Reshaping a small helical binder for a META domain

The surface this binder covers is a patch of strands and neighbouring loops on a META domain-containing protein from Pseudomonadota. The binder, 66 residues long, lays its first and third helices across it. All structures and outcomes here come from a computed model and are likely, but untested, predictions.

Target sequence: MQLLSASRGKEKLSEKPAAQVPDSPLRVTYWKLTRQGDAPVSVAERQREPHVILATSEARLSGNGGCNSLMGGYEADGDQLRFKGLAGTMMACAQGMAQETQFLQALETVRRDRLAGRQLDLLGADNAVVARFEAVALR

Starting binder sequence: SARERVLRFFELFDKIERAIFALDDEAYERYLEEYRRFVEENPNKEFRAYFNFIKELYEVQKKRRQ

Computed backbone of the complex, before any changes:
Amino acid sequence: MQLLSASRGKEKLSEKPAAQVPDSPLRVTYWKLTRQGDAPVSVAERQREPHVILATSEARLSGNGGCNSLMGGYEADGDQLRFKGLAGTMMACAQGMAQETQFLQALETVRRDRLAGRQLDLLGADNAVVARFEAVALR
Amino acid sequence: SARERVLRFFELFDKIERAIFALDDEAYERYLEEYRRFVEENPNKEFRAYFNFIKELYEVQKKRRQ
Repeated sequence: MQLLSASRGKEKLSEKPAAQVPDSPLRVTYWKLTRQGDAPVSVAERQREPHVILATSEARLSGNGGCNSLMGGYEADGDQLRFKGLAGTMMACAQGMAQETQFLQALETVRRDRLAGRQLDLLGADNAVVARFEAVALR
Repeated sequence: SARERVLRFFELFDKIERAIFALDDEAYERYLEEYRRFVEENPNKEFRAYFNFIKELYEVQKKRRQ
């Protein structure tokens, strides 16, 4: 009498490889500031997260430094990026004034951008990262 | 005052920007109408330019939903 043995090895669950995350577009993305140089970013109650959005037409931008709104323009060519004509409201902030000032100053120094998935690095003339952003999901 | 107009402009823009990126079309339409009236009542080159800017943001974000 022959013993039938259907020993099936444990079927391993297929682990899906980590998906390659496509770069978020530089333009018309909500870029939330996550780091200034090596410093973390904080958002005071009743203030907006610091952010920028770059329009495609007329090369304009909008944003907020936490307390004050920001607007202006930019020039972009390849990975070269320079902000121009930055202006905004100049209200005295109860909190976050130093962070906002540093943010605006950092933007004036930007010369290049670098996209990697949902991350945007803005680089100065020496290629140091002066500001880092994350794309906020649309939903 | 001129300062009050500028602050109101930034407030309206902020609301619309939030609506666009929250995918809230009803709020967008509501605030866009407020913005349109504001620009009509307060003629200004920059207010008009950013009215066009906000409409671009909406149209691009709407296409990206698909």

Each mutant carries two swaps in the binder and is compared with the baseline, the best design so far. Swaps carry forward only when a mutant beats it.

What do Phe10Leu and Arg18Glu do in the first helix? The pair is predicted to be damaging. Leucine touches the target's Ser69, Met71 and Thr89, as phenylalanine did, while Glu18 ends a like-charge encounter with target Arg48. That relief ought to help, so the smaller side chain at 10 is the likelier cost.

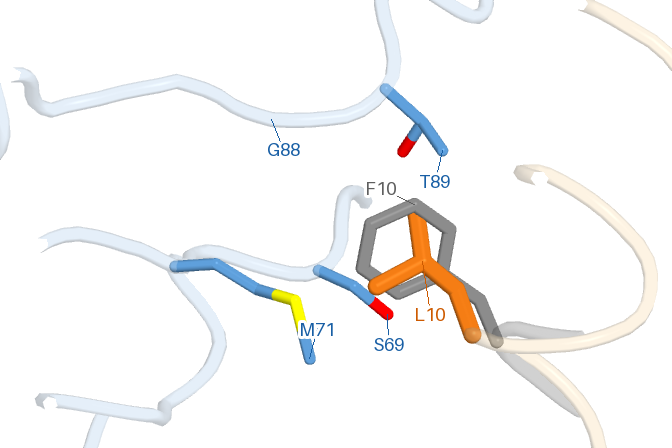
Phe10Leu beside target Ser69, Met71, Gly88 and Thr89, with the old side chain gray, the new one orange and target residues blue. These views use one predicted model apiece and draw its polar contacts as dashes; some don't hold up in repeat predictions, and the text doesn't count them.

How does the binder take Glu17Met with Arg64Gln? The prediction is severely damaging, and the model can no longer place the binder reliably. Glu17 had a salt bridge to target Arg48 and hydrogen bonds to His51 and Ser62, which methionine cannot reproduce. Arg64 bonded to the target backbone at Arg27 and Val28. Either loss could be responsible.

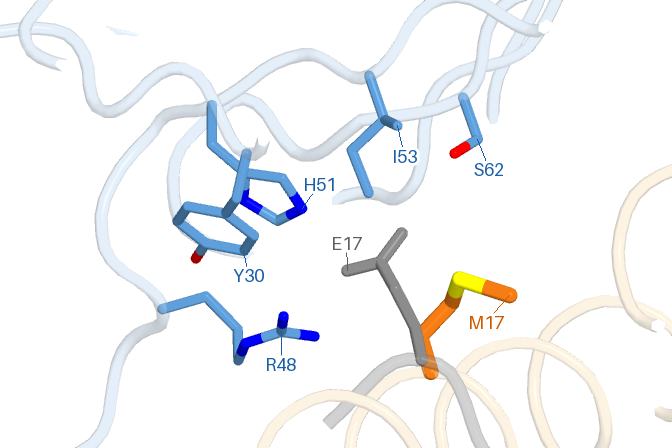
Glu17Met among target Tyr30, Arg48, His51, Ile53 and Ser62.

What about Leu23Gly with Arg65Tyr? This mutant is predicted to be advantageous and becomes the baseline. Loop residue Leu23 rested on target Leu138 and Arg139, whereas glycine only grazes Arg139. Tyr65 gives up arginine's faint touch on Arg139 and finds no lasting partner. These contacts do not explain the gain.

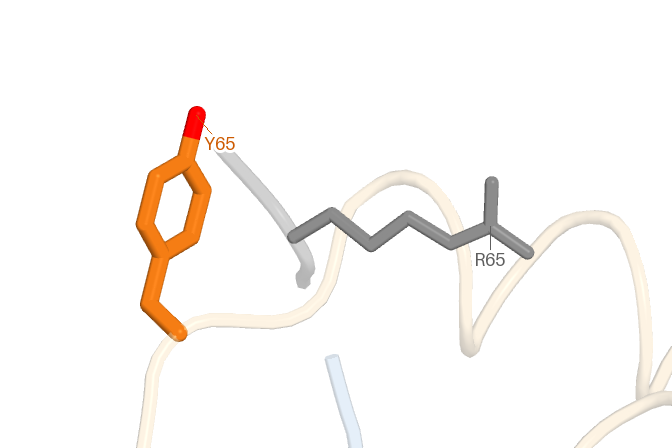
Arg65Tyr, with the old binder laid onto the new pose and no target residue close enough to draw.

What happens when Arg18Glu is paired with Gln61Leu? The swaps are predicted to be tolerated, without improving on the baseline. Glu18 forms a salt bridge with target Arg48, while Leu61 trades a hydrogen bond to the backbone of target Val28 for nonpolar contact with that residue. A gain and a loss may cancel, or both may be minor.

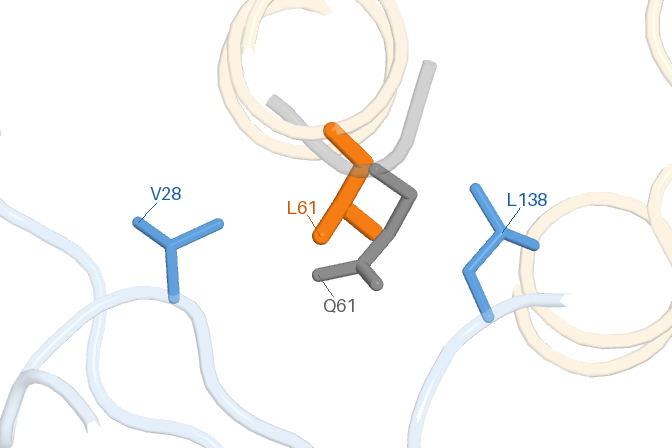
Gln61Leu near target Val28 and Leu138.

Do Phe10Met and Glu46Lys change the picture? Hardly: they are predicted to be tolerated. Flexible methionine keeps the ring's contacts with target Ser69, Met71, Gly88 and Thr89. Lys46 loses glutamate's salt bridge to target Arg60, which suggests that this bridge is dispensable.

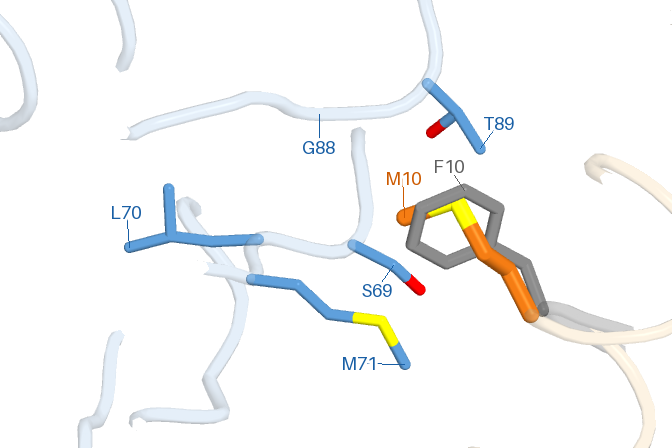
Phe10Met against target Ser69, Leu70, Met71, Gly88 and Thr89.

How do Glu26Arg and Val60Ala fare? The model predicts a tolerated, neutral change. Position 26, in the second helix, has no lasting target contact with either charge, and alanine at 60 still reaches target Val28, as valine did.

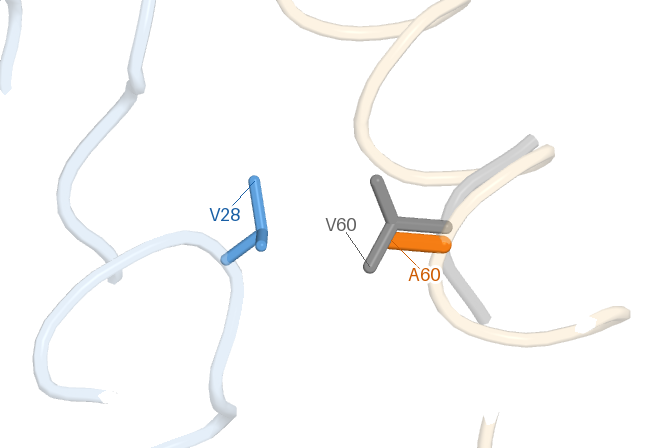
Val60Ala next to target Val28.

What comes of Arg18Gln with Lys63Arg? These too are predicted to be tolerated. Gln18 stays against target Arg48 without the like charge, and neither residue at 63 settles on the target. Removing that repulsion appears to buy little.

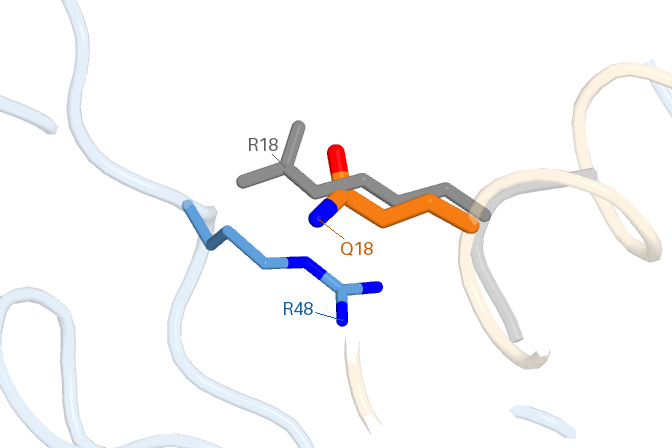
Arg18Gln beside target Arg48.

What follows from Phe53Arg and Glu56Ser in the third helix? They are predicted to be heavily damaging, leaving no dependable binding pose. The binder's Phe53 lay on target Ile53, Ala55, Arg60, Leu61 and Ser62, and arginine would bring positive charge into this partly nonpolar site, close to Arg60. Glu56 also hydrogen-bonded to the target's Thr56 and Ser57, so the blame cannot be divided.

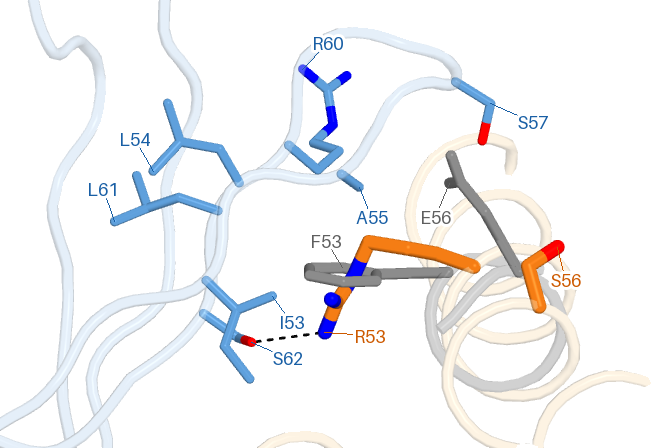
Phe53Arg and Glu56Ser by target Ile53, Leu54, Ala55, Ser57, Arg60, Leu61 and Ser62.

And Phe53Tyr with Leu57Met? A strongly damaging effect is predicted here as well. Tyrosine hydrogen-bonds to target Ser62 and the backbone of target Ile53, but no longer lies against Arg60 or Leu61. Met57 loses leucine's packing on target Ile53 and only brushes Val28 and Ser62. The new polar bonds seem a poor exchange for close packing.

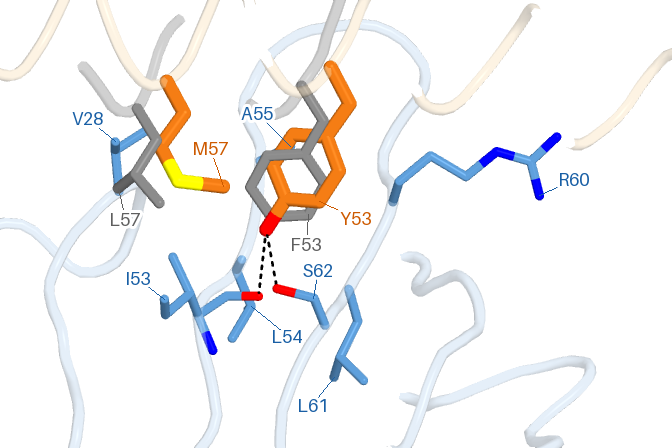
Phe53Tyr and Leu57Met with target Val28, Ile53, Leu54, Ala55, Arg60, Leu61 and Ser62.

Where does Glu46Lys with Tyr50Leu lead? The mutant is predicted to be very damaging. Leu50 still meets target Arg60 and Met71, but lacks the hydroxyl that bonded to the backbone of Leu61 and Gly72. The binder's Phe53 also slips off Leu61. Lys46 again loses its salt bridge, but that was tolerated earlier, so suspicion falls on removing the tyrosine.

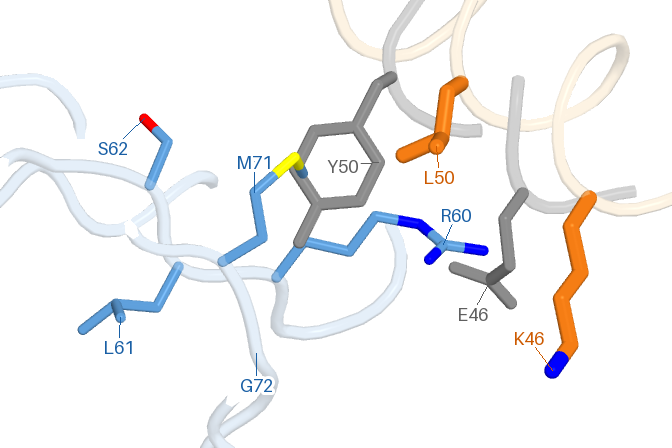
Tyr50Leu and Glu46Lys near target Arg60, Leu61, Ser62, Met71 and Gly72.

What is the effect of Glu46Trp with Glu56His? The combination is predicted to be tolerated. Tryptophan leans on target Arg60 in place of the salt bridge, while histidine gives up the hydrogen bonds to target Thr56 and Ser57. Neither glutamate looks essential, which points back to Phe53Arg as the likelier problem in its mutant.

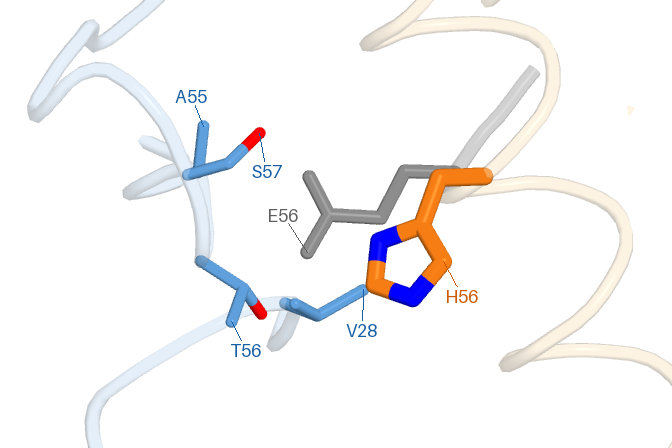
Glu56His beside target Val28, Ala55, Thr56 and Ser57.

How does the first helix respond to Phe9Gly and Phe10Leu? This pairing is predicted to be damaging. Gly9 loses the ring's contact with target Met71, and glycine generally weakens helices. Leu10 keeps Ser69 and Met71 but falls short of Gly88 and Thr89. Both mutants with Leu10 have now lost ground, though each had another swap.

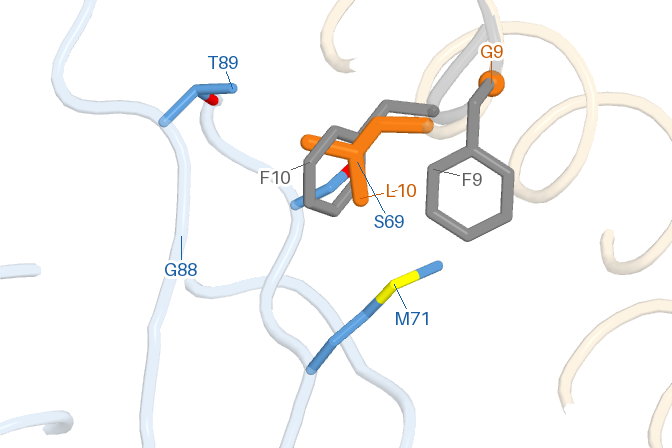
Phe10Leu and Phe9Gly facing target Ser69, Met71, Gly88 and Thr89.

What do Ile16Ala and Leu57Ile bring? Together they are predicted to be advantageous, and both enter the baseline. Position 16 has no lasting target contact before or after, and Ile57 sits on target Ile53 as leucine did. Elsewhere, the binder's Phe53 gains contact with target Leu54, and its Arg64 bonds to the backbone of Arg27. The helix may seat better, though neither swap can be credited alone.

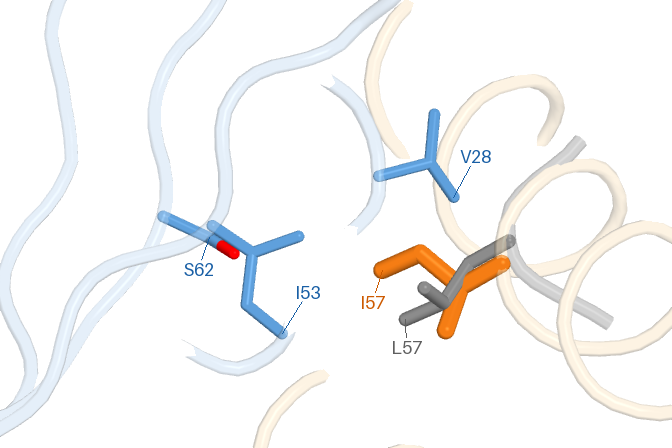
Leu57Ile among target Val28, Ile53 and Ser62.

What results from Leu7Phe with Ala49Arg? The predicted verdict is tolerated, with no advance. Phe7 reaches target Thr89 and Met91, where leucine only skimmed Thr89. Arg49, much longer than alanine, forms a salt bridge with target Glu58 but also approaches the positive Arg60, which may offset it.

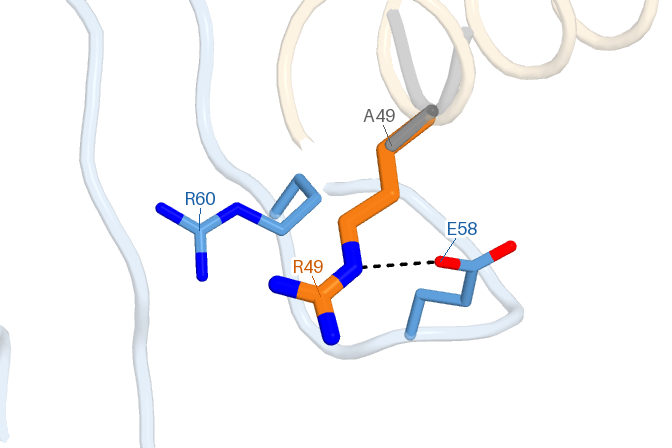
Ala49Arg near target Glu58 and Arg60.

How do Arg18Tyr and Glu56Asn compare with the baseline? They are predicted to be sharply damaging. Tyr18 stays on target Arg48 and adds Leu138. The shorter Asn56 keeps a hydrogen bond to target Thr56, but loses the bond to its backbone and the packing on Thr56 and Val28. Since His56 shed similar contacts harmlessly, the ring at 18 may be at fault, but the contacts leave this unresolved.

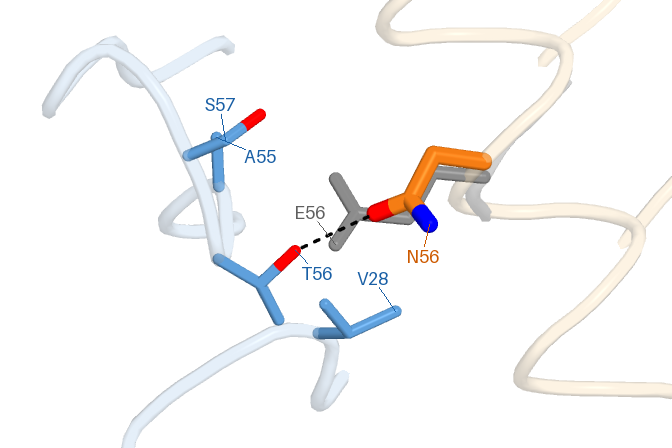
Glu56Asn by target Val28, Ala55, Thr56 and Ser57.

What happens with Arg18Ala and Phe21Met? The model predicts an advantageous change, and both swaps are kept. Ala18 withdraws a positive charge from target Arg48. Met21 keeps target Tyr30, exchanges Ile53 for Val136 and Leu138, and makes a backbone hydrogen bond with Arg139. The binder's Asp14 also gains a bond to target Asn64. Earlier swaps at 18 brought no gain, so methionine's fit may matter more, though it is never tested alone.

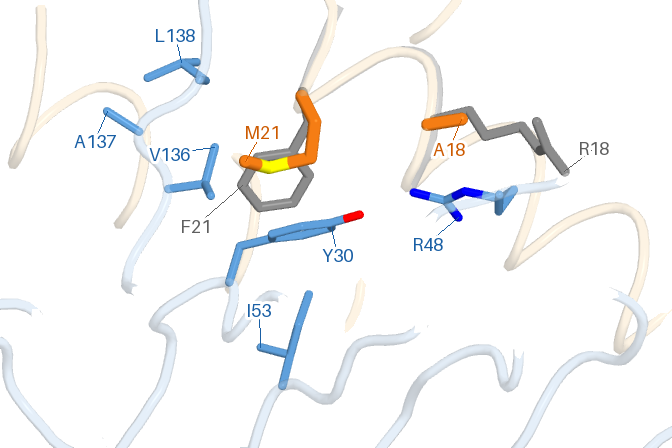
Phe21Met and Arg18Ala with target Tyr30, Arg48, Ile53, Val136, Ala137 and Leu138.

This mutant is the best overall, combining Ile16Ala, Arg18Ala, Phe21Met, Leu23Gly, Leu57Ile and Arg65Tyr. It is predicted to be far better than the start, with a confidently modelled interface in which Tyr65 now rests on target Ala137 and Leu138.

Final binder sequence: SARERVLRFFELFDKAEAAIMAGDDEAYERYLEEYRRFVEENPNKEFRAYFNFIKEIYEVQKKRYQ

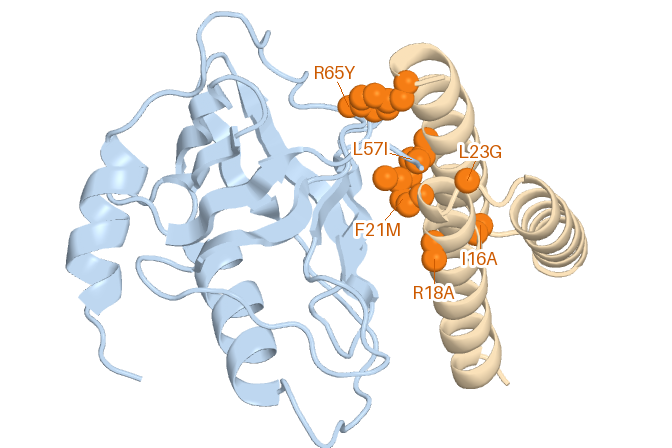
The final complex, with the target pale blue, the binder pale orange and side chains that differ from the start as orange spheres.

What does this target want from a binder? With the caution that every swap came paired, the predictions favor a nonpolar core: Phe9, Phe13 and phenylalanine or methionine at 10 around target Met71, and Phe53 and Ile57 over target Ile53. They favor polar groups in particular places: Glu17 toward target Arg48, His51 and Ser62, the hydroxyl of Tyr50 toward the backbone of Leu61 and Gly72, and Arg64 toward that of Arg27 and Val28. Methionine at 21, beside a small residue at 18, appears to suit the target's C-terminal end.

Binder positions 7, 26, 46, 49, 60, 61 and 63 accept the changes tried. The predictions argue against a charge or hydroxyl at 53, leucine at 10 or 50, glycine at 9, losing Glu17 and Arg64 together, and pairing Tyr18 with Asn56.